The target is the DUF4174 domain-containing protein from Kordia.

Target sequence: MRITLFIISIIYCLNINAQDLKKHRWEHRILIVKMPSVNSKEAQAQLKEINMSQEGMIERKLVLYTIIEDDFIFMNYENCQLNNKGKVSKKIKKILNSKDDFEILLIGLDGGIKLQQNTVLTKKALFNKIDAMPMRSNELRRKQQKN

Starting binder sequence: SEELEKLEAELMRLLMMFQNQLKQIKEEMSQIEDEEEFEEALKRDGYVIQFYQFMISDGMEEIAKQ

A model of the two together, with the target as the first chain:
Amino acid sequence: MRITLFIISIIYCLNINAQDLKKHRWEHRILIVKMPSVNSKEAQAQLKEINMSQEGMIERKLVLYTIIEDDFIFMNYENCQLNNKGKVSKKIKKILNSKDDFEILLIGLDGGIKLQQNTVLTKKALFNKIDAMPMRSNELRRKQQKN
Amino acid sequence: SEELEKLEAELMRLLMMFQNQLKQIKEEMSQIEDEEEFEEALKRDGYVIQFYQFMISDGMEEIAKQ
């Protein structure tokens, strides 16, 4: 139906973006937080762990996606003009477990899944996990030499 | 004290970012005249508003603890 396709195109023109993580390859580490609602216990606990952690997130090249059902919110802590919202991609929906209402996914610079769990990930555990990665060790060594 | 000043500046920048995002969403919704379209937008963007409201509230609580 041509009219239906036109209406769908108009909806996309209302600034609804399809989630595409390829742009982050070799640029960002990605933290994905799936939640049933903002008000859920696990959601609020997880958001508190990463809220007010902007320096640590930027230093580790972390960006955040929060996902509720089919919708995401994207946050870039270094450049907030890149923040947006949109629809979760089919690929990400397949990676997430449909049986879990709350879920954490950590994707490294290489695009590989480094952690996937259905419990709250503390800021300390998140940063320790990243700081143990080979590419992160090189980043830290380079900063110490630049001094 | 220098470390505390950096933290407060970081928190203030973050809170301004959240407030700007929330303002933009409210402005976009205020432009919707059709009642059915407004209800659909409210369902779609309600959680986004809740998200930014929570992040702002939590951030203000952290500043108050300083």

Every structure and every outcome described here is computed; none has been measured in a laboratory.

Q: The starting design is the first reference. What happens when its second helix takes the mutation Tyr47Asn?

A: The mutation is predicted to strengthen binding, and the variant becomes the best design so far. In the starting design, the binder's Tyr47 lies against the target's Ile68, Asp71 and Ile73. Asn47 keeps only the Ile68 contact but adds a hydrogen bond to the target's Glu69. Elsewhere, the binder's Asp45 forms a salt bridge with the target's Lys85. A likely reason is that a small polar side chain suits a spot where charged Glu69 and Asp71 sit beside the greasy residues.

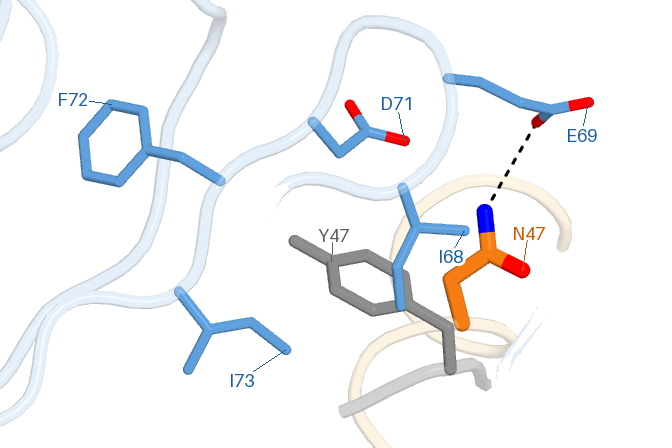
Tyr47Asn, with the old side chain in gray, the new one in orange and the target's Ile68, Glu69, Asp71, Phe72 and Ile73 in blue. Each close-up shows one of several predicted models, with close polar atoms joined by dashes; the discussion ignores those that don't recur across predictions.

Q: On the first helix, what does Glu10Asp do?

A: It is predicted to be harmless, with no real change, so the best design so far stays as it was. Glu10 rests against the target's Gln54, to which its backbone also hydrogen-bonds, and it sits near the like-charged Glu55. Asp10 only grazes Gln54, and the binder's Leu14 loses its own contact with that residue. Asp carries the same charge on a shorter side chain, which may explain the lighter touch; these contacts seem to count for little in the prediction.

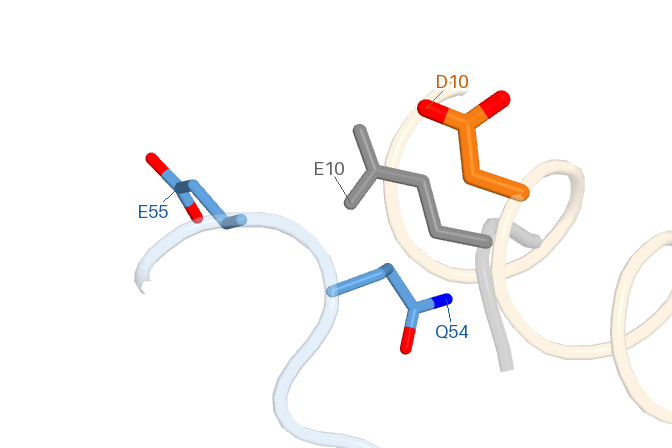
Glu10Asp beside the target's Gln54 and Glu55.

Q: How does the triple variant Glu10Leu + Arg44Met + Phe51Glu fare?

A: Predicted affinity falls sharply, and the variant is set aside. Before the change, Glu10 holds Gln54 through its backbone, Arg44 on the second helix lies near the like-charged Lys85, and Phe51 is buried against the target's Leu47, Thr66, Ile73 and Met75. The model gives no trustworthy placement for the variant, so there are no new contacts to read. A negative charge facing that mostly greasy group is a plausible problem, but three mutations arrive together and none can be blamed alone.

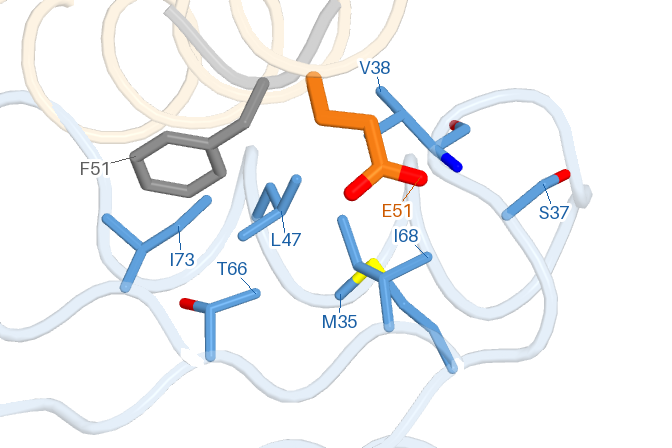
Phe51Glu, the variant laid onto the earlier design's pose, with the target's Met35, Ser37, Val38, Leu47, Thr66, Ile68 and Ile73.

Q: And Phe51Asn, made alone on the second helix?

A: This single mutation is predicted to weaken binding severely, and the best design so far is kept. Phe51 again starts out against the target's Leu47, Thr66, Ile73 and Met75. With Asn51 the model cannot settle on a reliable pose. Here the effect belongs to position 51 by itself. Asn is polar and smaller than Phe, so it probably cannot replace the greasy contact that the aromatic ring supplies.

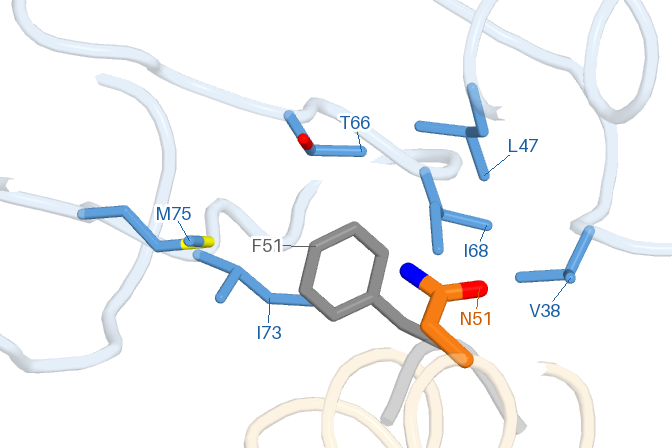
Phe51Asn, the variant laid onto the earlier design's pose, with the target's Val38, Leu47, Thr66, Ile68, Ile73 and Met75.

Q: What follows from Phe18Tyr on the first helix?

A: The modelled interface improves, and this variant becomes the best design so far. Phe18 sits against the target's Met75. Tyr18 keeps that contact and adds a hydrogen bond to the target's Asn51. Other binder residues gain too: Leu14 meets Tyr77, Gln21 hydrogen-bonds to the backbone of Gln81, and Tyr52 hydrogen-bonds to Asn84. The simplest inference is that Tyr keeps the aromatic ring of Phe while its hydroxyl group offers a polar partner to Asn51.

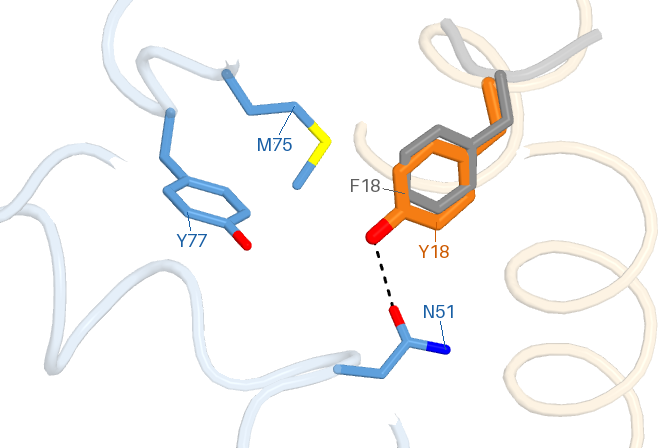
Phe18Tyr with the target's Asn51, Met75 and Tyr77.

Q: What is the effect of Tyr52His on the second helix?

A: Predicted affinity stays about where it was, so the mutation is not carried forward. Tyr52 hydrogen-bonds to the target's Asn84, whereas His52 makes only faint contact with Asn84 and Ile73. Elsewhere, the binder's Met17 gains contact with the target's Tyr77, and Tyr18 trades its hydrogen bond to Asn51 for one to Tyr77. These small gains and losses may roughly cancel.

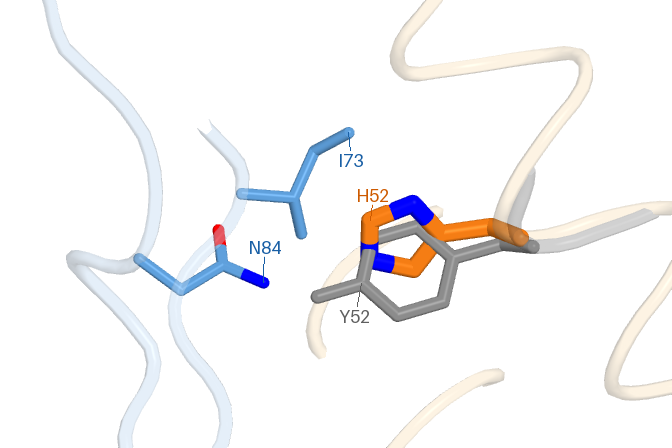
Tyr52His with the target's Ile73 and Asn84.

Q: What does the pair Arg44Ser + Phe54Leu, both on the second helix, do?

A: The pair is predicted to weaken binding, and the best design so far is unchanged. Arg44 merely skims the target's Asp71, and Ser44 does much the same with Asp71 and Lys87. Phe54 covers the target's Val38, Gln44, Leu47 and Lys48; Leu54 keeps the first three but loses Lys48. The smaller, non-aromatic Leu may cover this patch less well, though the pair does not show which mutation matters.

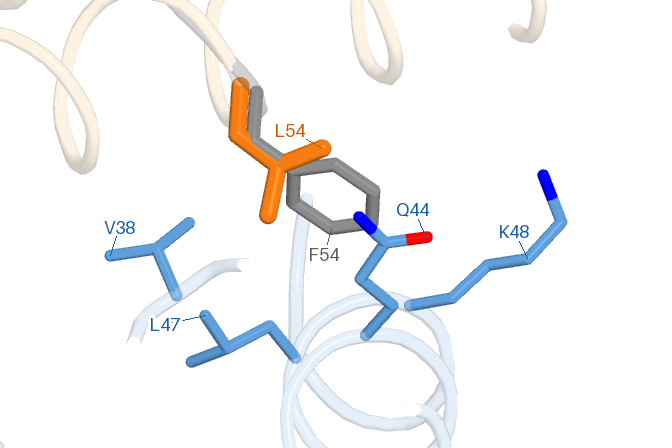
Phe54Leu with the target's Val38, Gln44, Leu47 and Lys48.

Q: Next comes Lys6Gln + Asp45Asn, one mutation on each helix. What is the result?

A: Together they are predicted to be helpful, and the variant becomes the best design so far. The contacts do not clearly say why. Position 6 has no steady contact with the target before or after, and position 45 only brushes the target's Lys85 in both cases. Around them, the binder's Ile25 now rests on Lys85 and Asn47 hydrogen-bonds to the backbone of Ile68, while Gln21 and Tyr52 lose their hydrogen bonds to Gln81 and Asn84. Neither mutation can be credited alone.

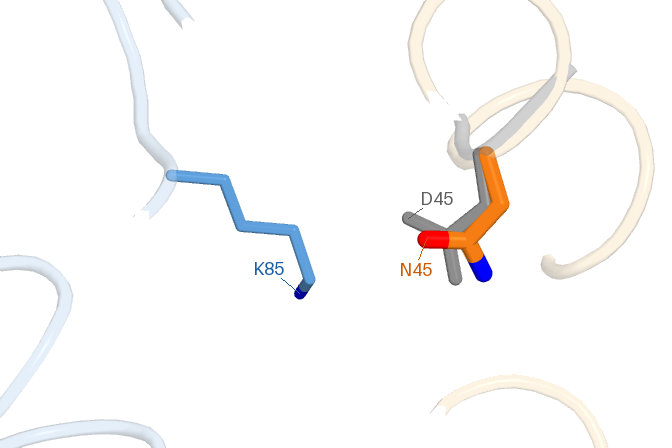
Asp45Asn near the target's Lys85, with the old binder laid onto the new pose.

Q: What becomes of Gln50Ile + Phe51Lys + Gly59Phe, all on the second helix?

A: The modelled interface deteriorates badly, and the variant is dropped. Beforehand, Gln50 touches the target's Val38, Phe51 fills its place against Leu47, Thr66, Ile73 and Met75, and Gly59 lies at the edge of Asn51 and Met52. No dependable pose emerges afterward. Putting the charge of Lys51 against mostly greasy residues is a reasonable suspect, but the other two mutations may contribute.

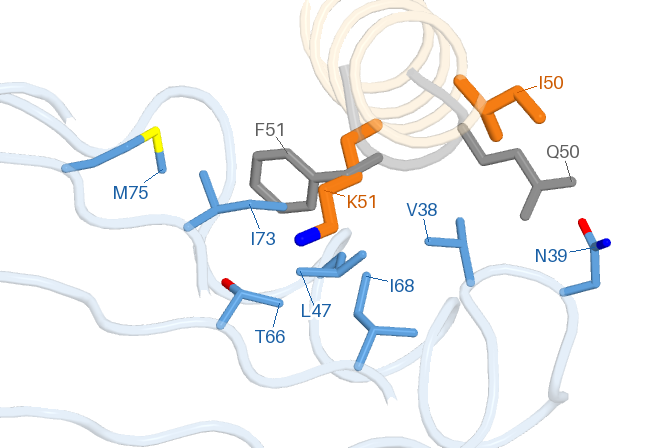
Gln50Ile and Phe51Lys, the variant laid onto the earlier design's pose, with the target's Val38, Asn39, Leu47, Thr66, Ile68, Ile73 and Met75.

Q: How does Leu14Asn + Asp58Met, with one mutation on each helix, compare?

A: It is predicted to be harmless: binding is about the same, and the best design so far stays in place. Leu14 sits on the target's Met52, while Asn14 turns to Asn51 and Gln54 with hydrogen bonds. Asp58 has a salt bridge to Lys48 and a hydrogen bond to Asn51; Met58 gives up both and rests against Leu47, Lys48 and Asn51 instead. Polar contacts gained at one position may offset those lost at the other.

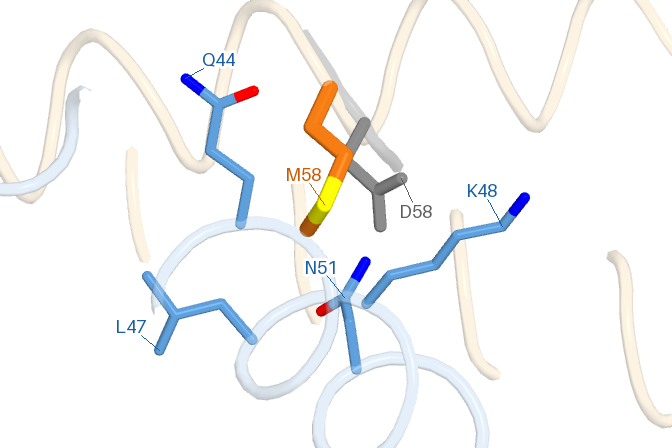
Asp58Met with the target's Gln44, Leu47, Lys48 and Asn51.

Q: Does reversing a charge with Arg44Glu, on the second helix, change anything?

A: Hardly: predicted affinity neither rises nor falls noticeably, and the mutation is not carried forward. Arg44 makes only slight contact with the target's Asp71, and so does Glu44. With the contact this faint, the sign of the charge at position 44 probably has little influence on the modelled binding.

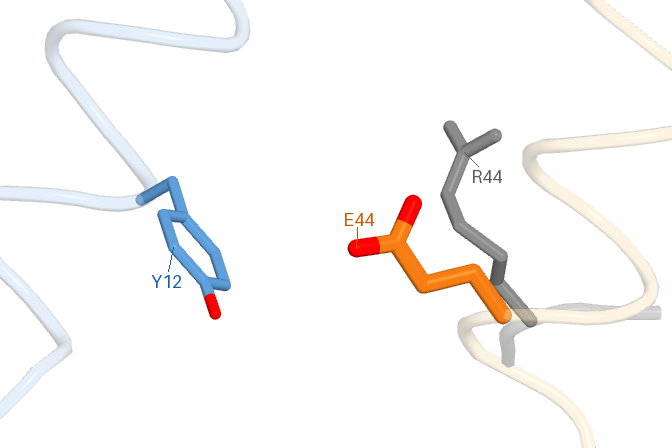
Arg44Glu with the target's Tyr12.

Q: What about Glu28Ala + Gln50Lys, one on each helix?

A: The variant is predicted to bind about as well as before, and the best design so far remains. Position 28 has no lasting contact with the target with either side chain. At position 50, Gln and Lys both lie against the target's Val38. The long carbon chain of Lys can plausibly cover Val38 much as Gln does, which fits the lack of change.

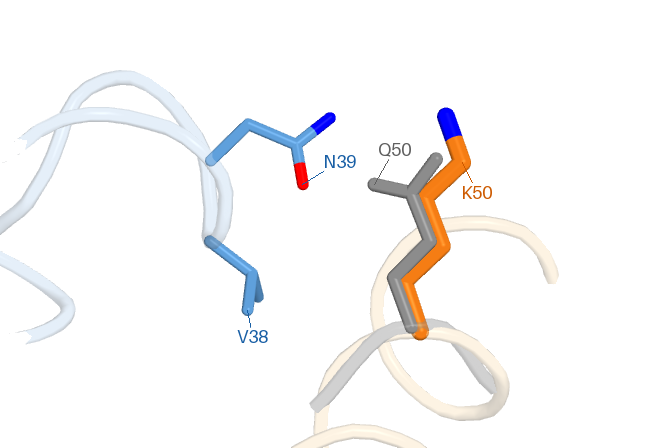
Gln50Lys with the target's Val38 and Asn39.

Q: What happens with Leu14Tyr + Tyr52Gly + Phe54Leu, the first on helix one and the others on helix two?

A: The trio is predicted to weaken binding severely, and it goes no further. Leu14 leaves Met52, and Tyr14 meets the target's Gln54 and Cys80. Tyr52 had rested on Ile73; Gly52 has no steady contact. Leu54 keeps Gln44 and Leu47 but loses Val38 and Lys48. The binder also shifts as a whole, and hydrogen bonds from Tyr18 to Asn51 and from Asn47 to the backbone of Ile68 disappear. Gly has no side chain to replace the Tyr contact, but the shared outcome cannot be divided among the three.

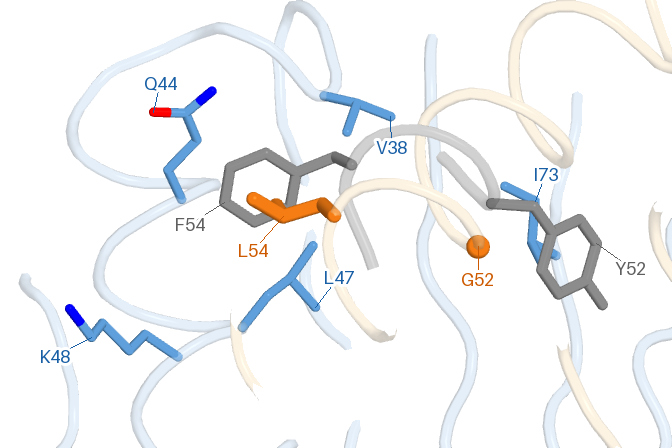
Tyr52Gly and Phe54Leu with the target's Val38, Gln44, Leu47, Lys48 and Ile73.

Q: And Glu10Leu + Phe54Leu + Glu61Pro?

A: Predicted affinity falls steeply, leaving the best design so far untouched. Glu10, on the first helix, hydrogen-bonds to the target's Gln54 through its backbone. On the second, Phe54 covers Val38, Gln44, Leu47 and Lys48, and Glu61 forms a salt bridge with Lys48. The variant has no pose the model can vouch for. Pro tends to disrupt helices and cannot supply the lost charge, so it may be part of the trouble, but no single mutation is isolated.

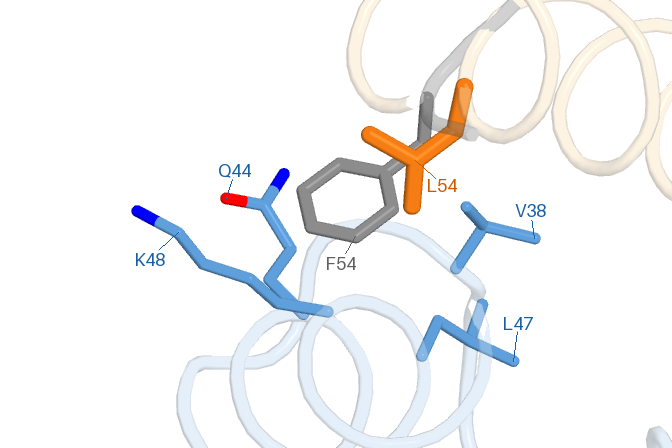
Phe54Leu with the target's Val38, Gln44, Leu47 and Lys48.

Q: What does Tyr18Phe + Asn47Tyr + Asp58Thr do, with the first mutation on helix one and the rest on helix two?

A: This combination is predicted to be very harmful, and it is not kept. Tyr18 hydrogen-bonds to the target's Asn51. Asn47 touches Ile68 and hydrogen-bonds to its backbone, as well as to Glu69 and Asp71. Asp58 pairs with Lys48 and hydrogen-bonds to Asn51. The model finds no convincing pose for the variant. Polar or charged groups are removed at all three places, which may explain the drop, though not how much each one matters.

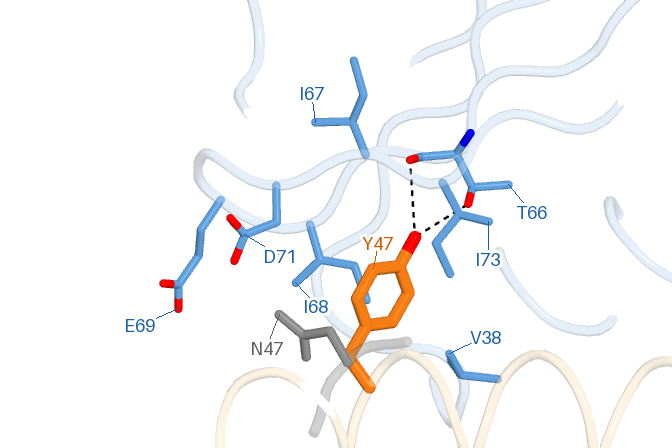
Asn47Tyr with the target's Val38, Thr66, Ile67, Ile68, Glu69, Asp71 and Ile73.

Q: What is the consequence of Glu28Met on the first helix?

A: Predicted binding is essentially unchanged, and the best design so far keeps its place. Glu28 has no steady contact with the target, and neither does Met28. A position that does not lean on the target would be expected to tolerate such a swap, even from a charged side chain to a greasy one.

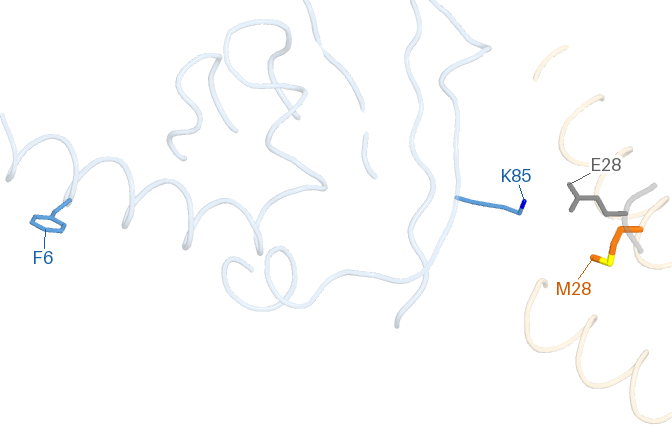
Glu28Met with the target's Phe6 and Lys85.

Q: How does Leu14Asn behave when made alone on the first helix?

A: It is predicted to be harmless, with no clear gain or loss, and it is not carried forward. Both Leu14 and Asn14 rest against the target's Met52. Nearby, the side chain of the binder's Glu10 gains hydrogen bonds to the backbones of Gln54 and Glu55. Since Met52 is still covered, the loss of a greasy side chain here seems to cost little.

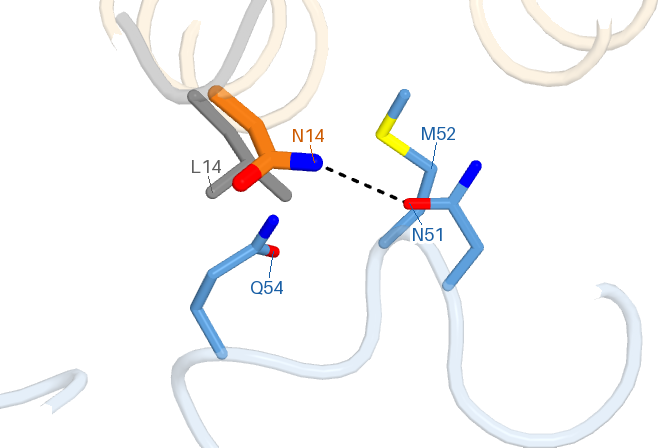
Leu14Asn with the target's Asn51, Met52 and Gln54.

Q: What does Glu10Asp + Phe51Met + Gly59Thr do, with the first mutation on helix one and the other two on helix two?

A: The modelled interface improves, and this variant becomes the best design so far. Asp10 now rests against the target's Gln54. Met51 keeps all four contacts of Phe51: Leu47, Thr66, Ile73 and Met75. Thr59 hydrogen-bonds to Asn51, which Gly59 only skimmed. The binder's Arg13 also gains a hydrogen bond to Gln54, a salt bridge with Glu55 and contact with Tyr77. Against this, Leu11 loses Met52, Met17 loses Cys80, and Tyr18 loses its hydrogen bond to Asn51. The added polar contacts may account for the gain, but the three mutations cannot be ranked.

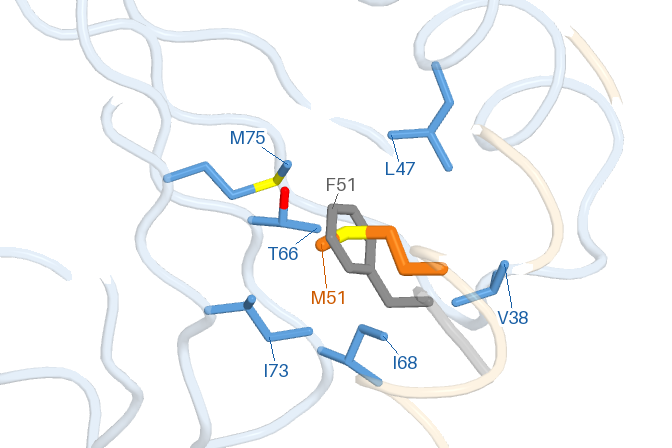
Phe51Met with the target's Val38, Leu47, Thr66, Ile68, Ile73 and Met75.

Q: What results from Arg13Tyr + Leu14Gln + Asn47Asp, two mutations on helix one and one on helix two?

A: The trio is predicted to weaken binding drastically, and the best design so far stands. Arg13 gives up its salt bridge with the target's Glu55, its hydrogen bond to Gln54 and its contact with Tyr77; Tyr13 meets Cys80 instead. Gln14 gains hydrogen bonds to Asn51 and contact with Gln54, and Asp47 still rests on Ile68. Losing the positive charge opposite Glu55 is a likely contributor, though the mutations are not separated.

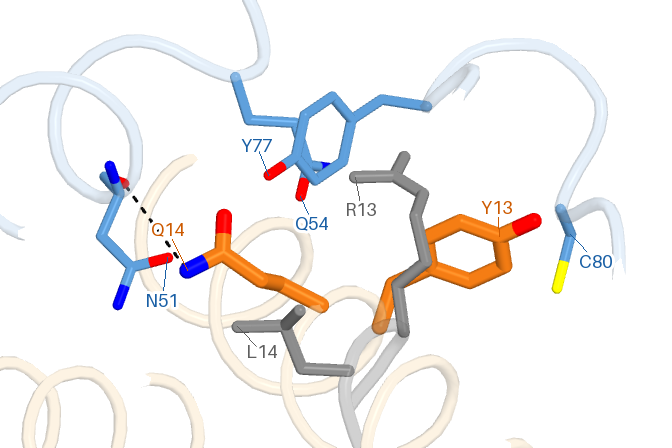
Arg13Tyr and Leu14Gln, the old binder laid onto the new pose, with the target's Asn51, Gln54, Tyr77 and Cys80.

Q: Which design is the best overall?

A: It is the variant that added Glu10Asp + Phe51Met + Gly59Thr to the earlier gains Tyr47Asn, Phe18Tyr and Lys6Gln + Asp45Asn. It is predicted to bind far better than the starting design.

Final binder sequence: SEELEQLEADLMRLLMMYQNQLKQIKEEMSQIEDEEEFEEALKRNGNVIQMYQFMISDTMEEIAKQ

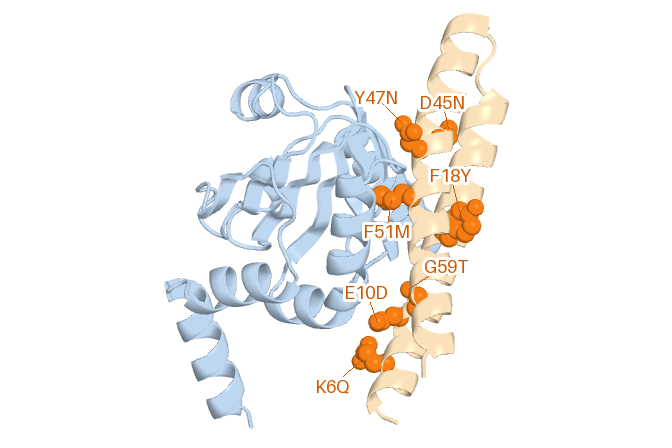
The whole final complex, with the target in pale blue, the binder in pale orange and the side chains that differ from the start as orange spheres.

Q: What does this target want from a binder?

A: Above all, the predictions favor a greasy side chain at position 51, against the target's Leu47, Thr66, Ile73 and Met75. Phe and Met both serve there. Asn alone is severely harmful, and Glu and Lys appear only in variants that fail badly. Position 54 seems to want Phe over Gln44, Leu47 and Lys48: every variant with Leu there does worse, though always alongside other mutations.

Around this core, polar side chains matter. Asn is favored over Tyr at position 47, near Ile68 and Glu69, while Asp is seen there only in a poor trio. Tyr is favored over Phe at position 18, even though its hydrogen bond to Asn51 is absent from the final model. Arg13 pairs with Glu55 and is probably worth keeping. Asp58 pairs with Lys48, but Met is tolerated there alongside Leu14Asn, so that salt bridge does not look essential. Thr59 is a reasonable choice near Asn51, though its own share of the gain is unknown.

Other positions are more forgiving. Position 14 accepts Leu or Asn, position 52 Tyr or His, and position 44 Arg or Glu. Position 28 tolerates Ala or Met, but those swaps were tried before Glu28 formed the salt bridge with Lys85 seen in the final model. The predictions advise against placing polar or charged groups at position 51, and they urge caution with Leu at position 10 and Pro at position 61, which appear only in combinations that fare badly.